# Nanobody replacements against a putative glutamate 5-kinase

The target is a putative glutamate 5-kinase from an unclassified Paenibacillus.

Target sequence: MKKQWVSFHSQPQGSITVDEGAETALLTGGKSLLPAGIRGSEGDYHPGDVVEVRNLHQETIGRGVVNYAAWQVQAAAGLSSDEVRQRLDVSRIEVIHRDEWVPM

Starting nanobody, numbered sequentially: QVQLQESGGGLVQAGGSLRLSCAASGRTSSIFAIGWFRKAPGKEREFVAAIDLSSGSEYYADSVKGRFAFSRDNAKNTVYLQMNSLKPEDTAVYYCVAYLRRPYYSPDGRGEDYWGQGTQVTVSS

Predicted structure:
């Protein structure tokens, strides 16, 4: 239900670019998107918004609900979970939880 | 590099007000957000507030919501934190932090942040 709602009823507020490892984890591994796999961000979005997820070739690979605001995504990109917790105030380490992600 | 200079700390009675300043120099055009953390004796450093300089969105810890507010002077590359209705539990060294915008593509992909030296805020009962 939540995944279907994200796909059909939400309009993206921005985008996140992920590396090849994160792309594989999202598309085939059933994993959440963590900060370490993020390489870029566009748009002004807030926690709870829907964003597009793109690979390094800027191809859209899906959509998901973010737990971070855009500035937090950029500050956290490429960092380990421990580094993120030391530098930012985030409620969840998953930038996009696997249950709130829809491949496209 | 970015250098940050905090100011505006001091001693104030409970219920009083202070305005902290975070003045940035260096590669200031790369800064997309400014945050404040505080460290009290015997406690872990904790988040206080942050502002996204591009969107204007502001974020506050629950303990300070409604009492603390941002303002800024773009000509001076300075962000202010107005602190009202101060309580003894607000006593701490306050640090500003600048979060820098990343290049569109970067092979290492890591976030970049710079921290100030801190300014003491003491709230007496």
């Amino acid at each position: 239900m939540k995944k279907q709602w994200v796909s059909f009823h939400s309009q993206p507020q921005g985008s996140i670019t992920v590396d090849e490892g994160a792309e594989t984890a999202l598309l085939t591994g059933g994993k959440s998107l963590l900060p370490a796999g993020i390489r870029g961000s566009e748009g002004d979005y807030h926690p709870g918004d829907v964003v597009e997820v793109r690979n390094l070739h800027q191809e859209t690979i899906g959509r998901g609900v973010v737990n971070y605001a855009a500035w937090q995504v950029q500050a956290a990109a490429g960092l380990s979970s421990d580094e993120v917790r030391q530098r930012l105030d985030v409620s969840r380490i998953e930038v996009i939880h696997r249950d709130e992600w829809v491949p496209m | 590099q970015v250098q940050l200079q905090e100011s505006g700390g001091g001693l104030v009675q409970a219920g009083g007000s202070l305005r902290l300043s975070c003045a940035a120099s260096g590669r200031t055009s790369s800064i997309f957000a400014i945050g404040w953390f505080r460290k009290a004796p015997g406690k872990e450093r904790e988040f206080v507030a942050a502002i996204d300089l591009s969107s204007g969105s502001e974020y506050y810890a629950d303990s300070v919501k409604g009492r603390f507010a941002f303002s800024r002077d773009n000509a001076k590359n300075t962000v202010y934190l107005q602190m009202n209705s101060l309580k003894p539990e607000d006593t701490a060294v306050y640090y500003c932090v600048a979060y820098l915008r990343r290049p569109y593509y970067s092979p290492d992909g890591r976030g970049e942040d710079y921290w100030g030296q801190g300014t003491q805020v003491t709230v007496s009962s």

All structures and outcomes here are computed predictions, and none is confirmed by experiment.

## Step 1: Y99G

The binder's Y99, in CDR3, rests against target W71, A75 and L88 and hydrogen-bonds to the backbone of R87. With Y99G, the binder is expected to bind far less tightly. No reliable complex emerges, probably because glycine leaves the ring's space empty. The starting design remains the running best.

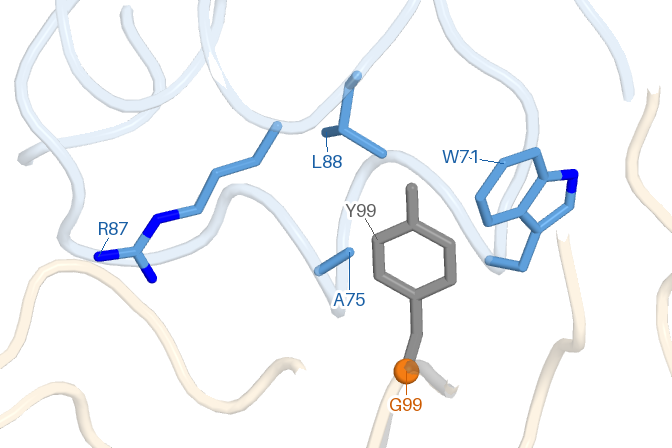
Y99G is overlaid on the earlier pose near target W71, A75, R87 and L88, with the old side chain gray, the new orange and target residues blue. Dashes in these pictures mark polar contacts in a single prediction; only those that persist from model to model count as bonds in the text.

## Step 2: Y105V

Y105 in CDR3 only grazes target L56. With Y105V, the binder is predicted to grip about as well, and the running best stands. Valine finds no lasting partner, although binder Y59 gains contact with target H46. The ring at 105 appears to contribute little.

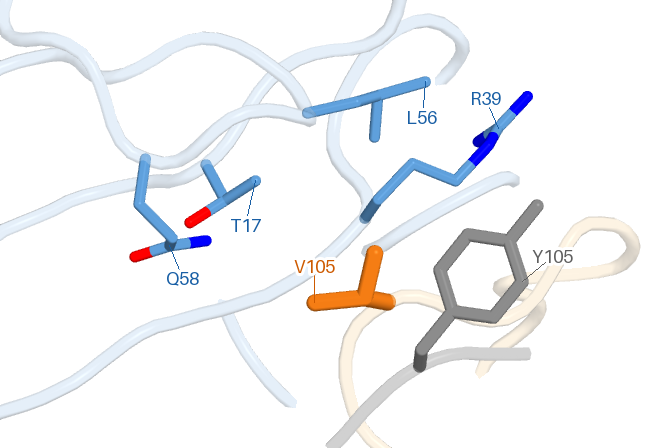
Y105V is shown near target T17, R39, L56 and Q58.

## Step 3: Y99S

Y99S puts a small polar residue in place of the ring touching target W71, A75 and L88. The predicted outcome is a large loss, and the replacement is dropped. The binder has no dependable placement. Serine retains a hydroxyl but presumably lacks the reach and surface of tyrosine.

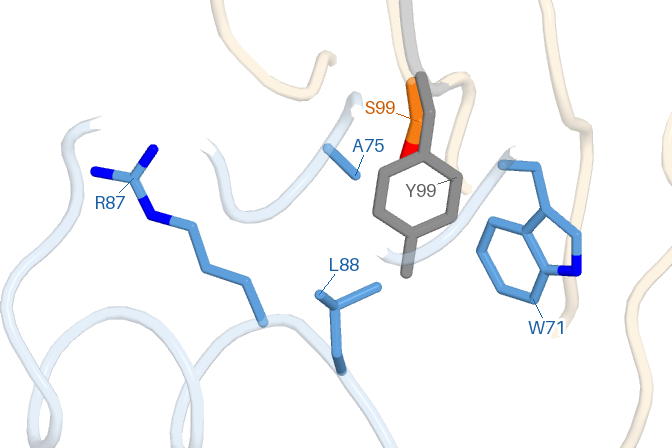
Y99S is overlaid on the earlier pose near target W71, A75, R87 and L88.

## Step 4: S55F

S55 in CDR2 brushes target D44. With S55F, the binder is expected to bind more tightly, and this becomes the running best. Phenylalanine lies against target G43 and D44, while binder S57 gains a hydrogen bond to D44 and Y59 both touches and hydrogen-bonds to H46. Glycine leaves its backbone exposed, so a flat ring may cover this loop well and steady the neighboring contacts.

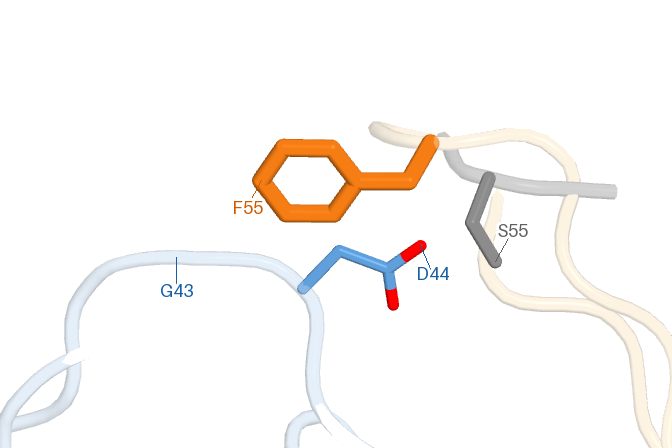
S55F is shown beside target G43 and D44.

## Step 5: F55W/Y99R/R102K

F55 covers target G43 and D44, Y99 meets W71, A75 and L88, and R102 in CDR3 touches A77 and hydrogen-bonds to its backbone. With F55W/Y99R/R102K, the predicted grip is far worse, so the set is discarded. No credible arrangement is found. Losing Y99 could suffice, given the earlier steps, but the three effects cannot be separated.

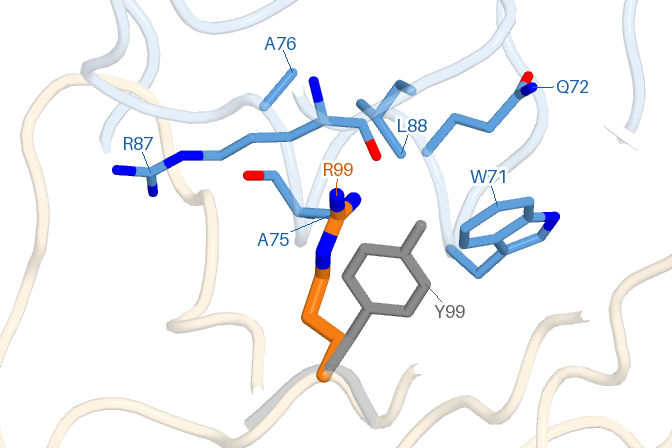
Y99R is overlaid on the earlier pose near target W71, A75, R87 and L88.

## Step 6: F32S/F55I/Y59L

F32 in CDR1 contacts target W71, Q74 and A75, F55 covers G43 and D44, and Y59 in CDR2 meets H46, A69 and W71. For F32S/F55I/Y59L, the computed outcome is a large loss, leaving the running best unchanged. The complex is unresolved. Removing three rings, two of them beside W71, probably strips away too much contact surface.

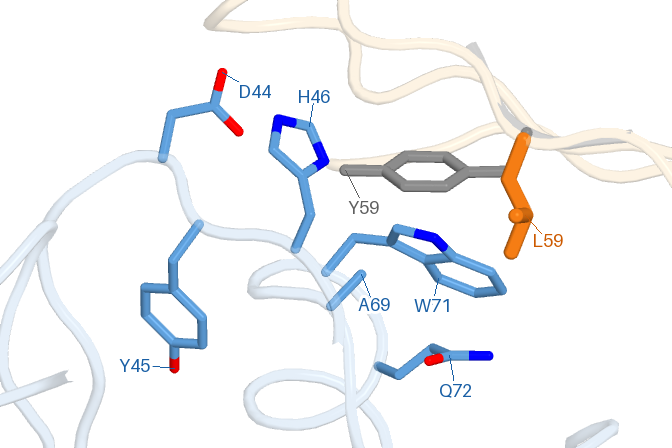
Y59L is overlaid on the earlier pose near target H46, A69 and W71.

## Step 7: Y105I

Y105 has no persistent target contact in the running best. With Y105I, the binder is expected to bind just as tightly, and tyrosine stays. Isoleucine merely skims target R39, again suggesting a peripheral position.

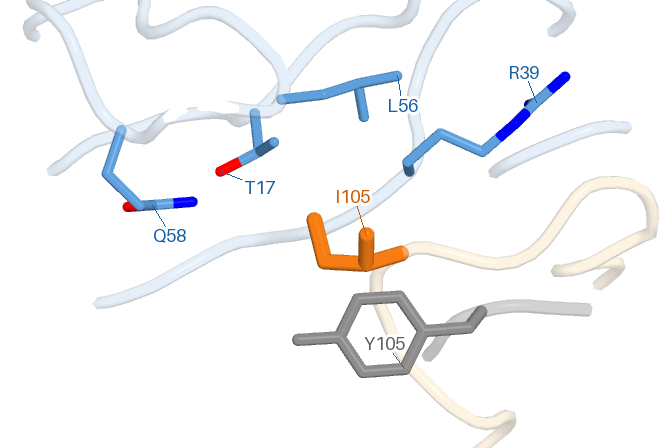
Y105I is shown near target T17, R39, L56 and Q58.

## Step 8: Y59D/Y105A/D113R

Y59 contacts target H46, A69 and W71, Y105 has no regular partner, and D113 in CDR3 forms a salt bridge with R87. With Y59D/Y105A/D113R, the modelled grip is far worse, and none is kept. The binder cannot be placed with confidence. Aspartate removes a ring beside W71, and arginine would face the like charge of R87; either could contribute.

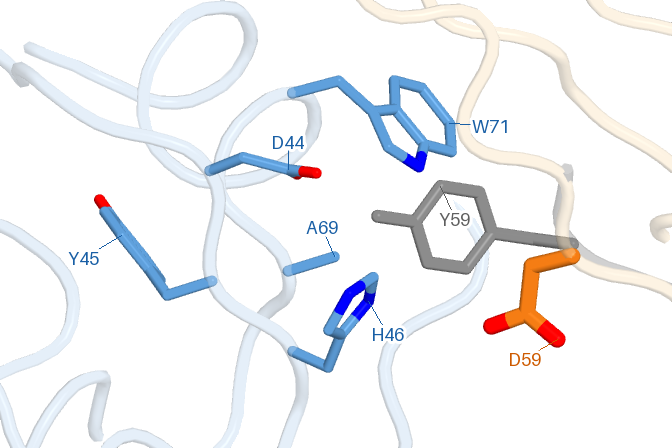
Y59D is overlaid on the earlier pose near target D44, H46, A69 and W71.

## Step 9: E58T/R102G/P103D

R102 touches and hydrogen-bonds to target A77, whereas E58 in CDR2 and P103 in CDR3 make no sustained contact. For E58T/R102G/P103D, the predicted outcome is a gain, and all three enter the running best. None of the new residues holds a target contact, and binder G111 loses a backbone hydrogen bond to target R87. The contacts do not explain the gain, and no single replacement can be credited.

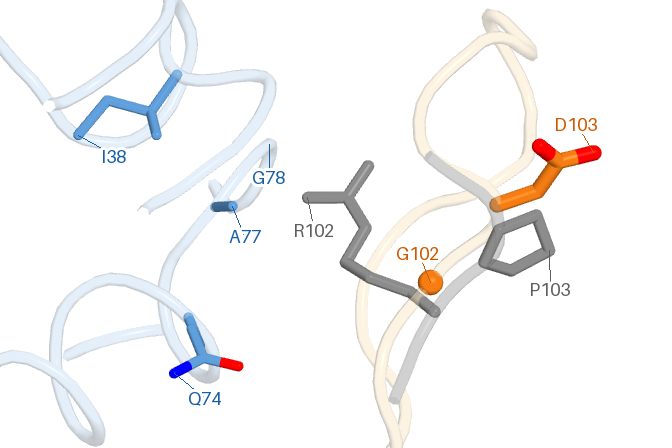
R102G and P103D are shown near target I38, Q74, A77 and G78.

## Step 10: F32T

F32 sits against target W71, Q74 and A75. With F32T, the binder is expected to bind far less tightly, so phenylalanine stays. Threonine retains only a faint contact with Q74, and binder R101 loses its hydrogen bond to that residue. The short side chain probably cannot cover this stretch of helix.

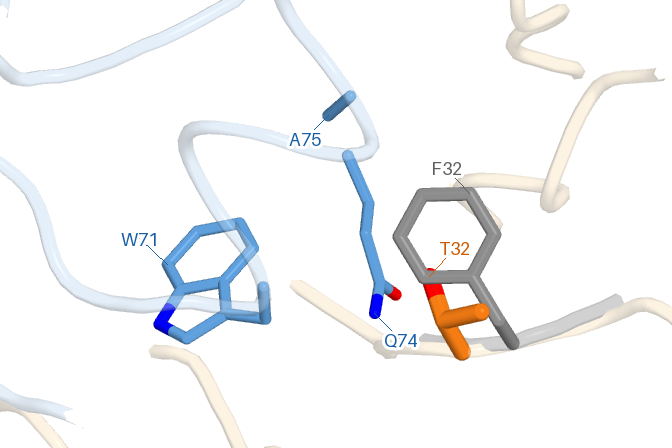
F32T is shown beside target W71, Q74 and A75.

## Step 11: Y99V/R110L/D113N

Y99 meets target W71, A75 and L88, and D113 pairs with R87. R110 in CDR3 lies along target G78 and L79, hydrogen-bonds to the G78 backbone and forms a salt bridge with E83, although it sits near the positive R87. With Y99V/R110L/D113N, the predicted grip is far worse, and the set is rejected. No trustworthy structure results, plausibly because the ring and both salt bridges go together.

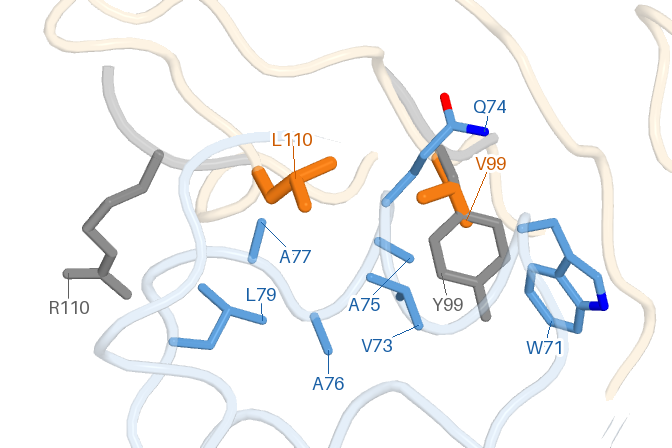
R110L and Y99V are overlaid on the earlier pose near target W71, A75, A77 and L79.

## Step 12: Y99E/R110K/G111R

Y99 contacts target W71, A75 and L88, R110 pairs with E83, and G111 in CDR3 lightly touches A77 and R87. For Y99E/R110K/G111R, the computed outcome is a large loss, and the running best holds. Placement is uncertain. Glutamate likely suits the nonpolar surroundings of position 99 poorly, though the other replacements may contribute.

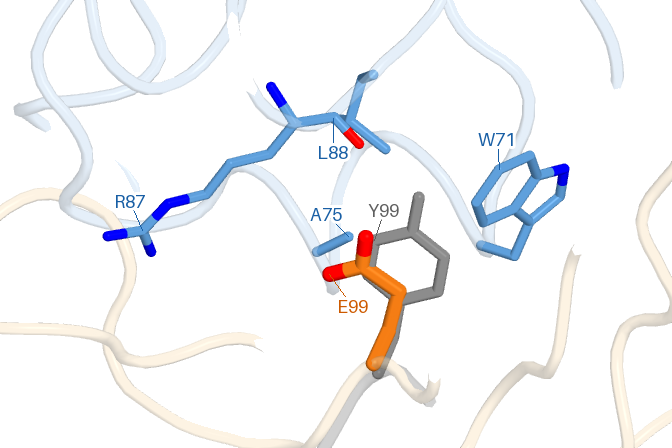
Y99E is overlaid on the earlier pose near target W71, A75, R87 and L88.

## Step 13: D113Y

D113 touches target R87 and forms a salt bridge with it. With D113Y, the binder is expected to bind just as tightly, and aspartate is retained. The modelled binder adopts a different pose, however, with Y113 against target H46. The tie therefore does not show that the salt bridge is dispensable in the original arrangement.

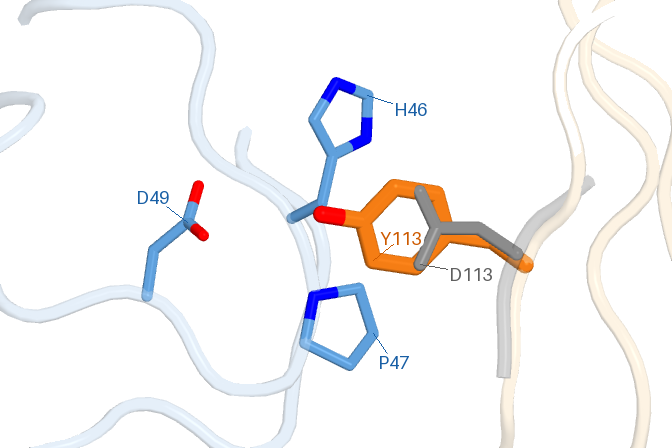
D113Y is shown near target H46, P47 and D49, with the old binder overlaid on the new pose.

## Step 14: F55L/Y99N/D113Y

F55 covers target G43 and D44, Y99 meets W71, A75 and L88, and D113 pairs with R87. With F55L/Y99N/D113Y, the predicted grip is far worse, and nothing is carried forward. No convincing complex forms. The loss of Y99 is again a likely cause, although it is not isolated here.

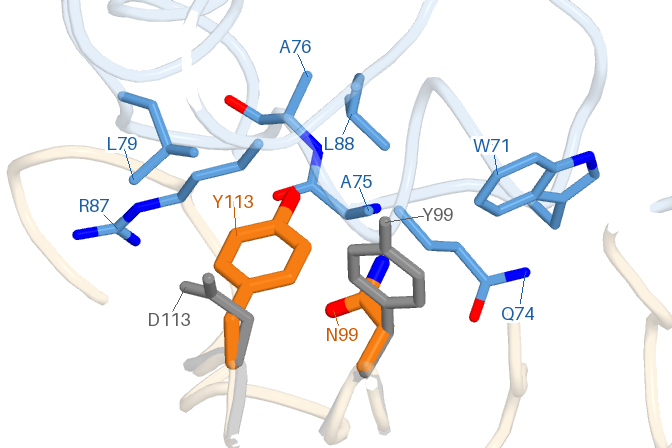
Y99N and D113Y are overlaid on the earlier pose near target W71, A75, R87 and L88.

## Step 15: F55W/Y59R/R110L

F55 lies on target G43 and D44, Y59 on H46, A69 and W71, and R110 on G78 and L79. For F55W/Y59R/R110L, the predicted outcome is a large loss, so the running best stays. The pose is unreliable even with Y99 intact. Replacing Y59 is a feature shared with steps 6 and 8, suggesting that its ring matters.

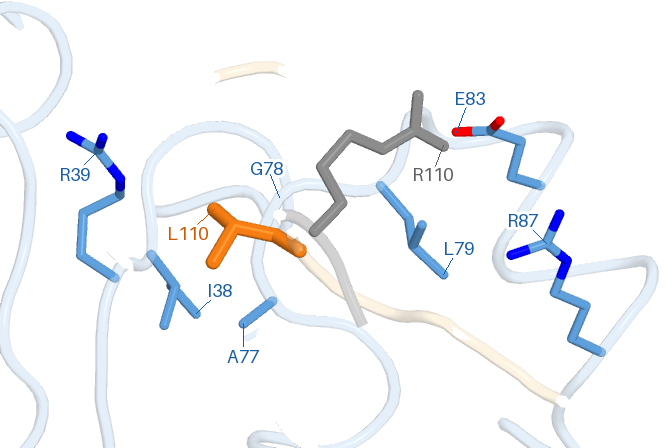
R110L is shown near target G78, L79, E83 and R87.

## Step 16: R110M

R110 contacts target G78 and L79 and pairs with E83, close to the like-charged R87. With R110M, the binder is expected to bind just as tightly, and arginine stays. Methionine preserves the contact with G78 and L79 but loses the salt bridge and hydrogen bond. Relief from repulsion may offset those losses, or the long nonpolar stem may be what matters.

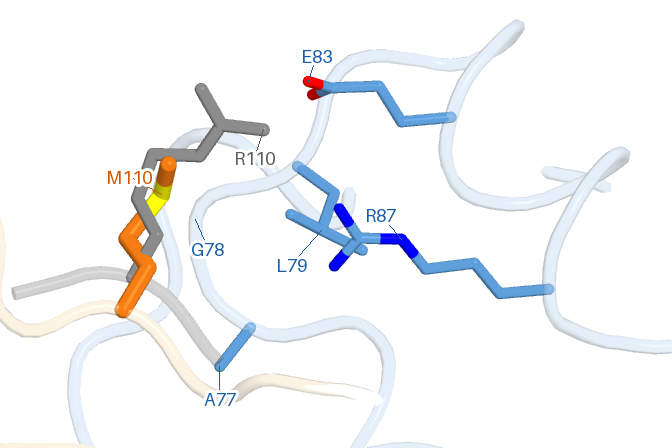
R110M is shown near target G78, L79, E83 and R87.

## Step 17: G111S

G111 makes only glancing contact with target A77 and R87. With G111S, the binder is predicted to grip better, and the replacement is kept. Serine hydrogen-bonds to the backbone of target A75 and, through both side chain and backbone, to R87. Binder Y99 gains contact with R87, and R110 no longer crowds that charge, although R101 loses its hydrogen bond to target Q74. A small hydroxyl seems well suited to linking these polar groups.

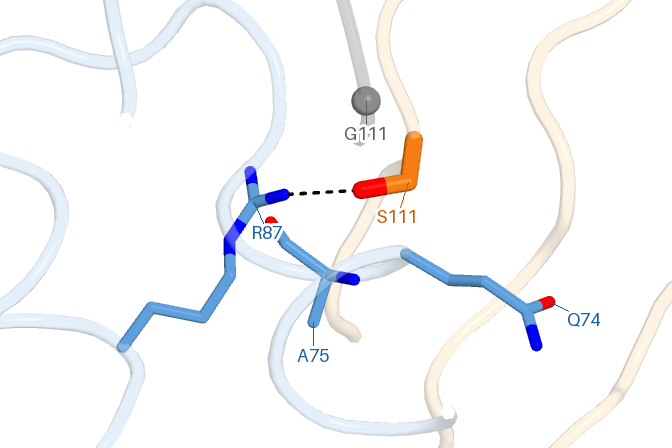
G111S is shown beside target Q74, A75 and R87.

## The final design

The best design carries S55F/E58T/R102G/P103D/G111S. It is predicted to bind far better than the starting nanobody, with a confidently modelled interface.

Final sequence: QVQLQESGGGLVQAGGSLRLSCAASGRTSSIFAIGWFRKAPGKEREFVAAIDLSFGSTYYADSVKGRFAFSRDNAKNTVYLQMNSLKPEDTAVYYCVAYLRGDYYSPDGRSEDYWGQGTQVTVSS

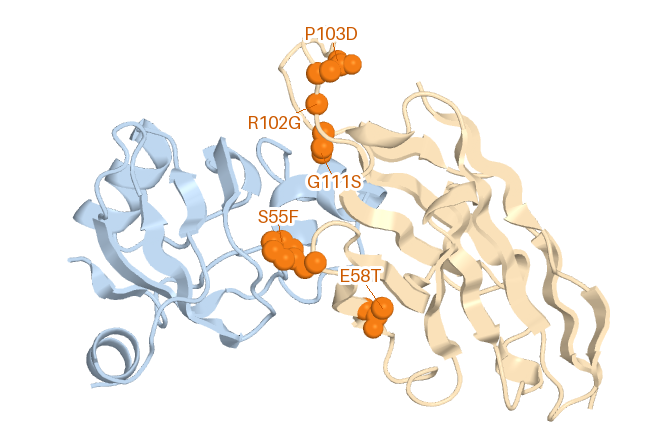
The final complex shows the target in pale blue, the binder in pale orange and side chains that differ from the start as orange spheres.

## What the target wants from a binder

The predictions favor aromatic side chains around target W71 and A75. Single replacements establish the case for binder Y99 and F32, while support for Y59 comes only from combined changes. At the edges, they favor phenylalanine at 55 over target G43 and D44, and serine at 111 between A75 and R87.

Binder position 110 accepts arginine or methionine along target G78 and L79, and D113 complements R87 in the retained pose. Framework residues F37, R45 and F47 contact target Q86, L88 and D89 but remain untested. Position 105 tolerates valine or isoleucine, and T58, G102 and D103 are favored only as a set.

The predictions chiefly disfavor shrinking the rings at binder positions 99 and 32. Every combination replacing Y99 or Y59 also fares much worse, so gains appear likelier from adding contacts around this aromatic core than from altering it.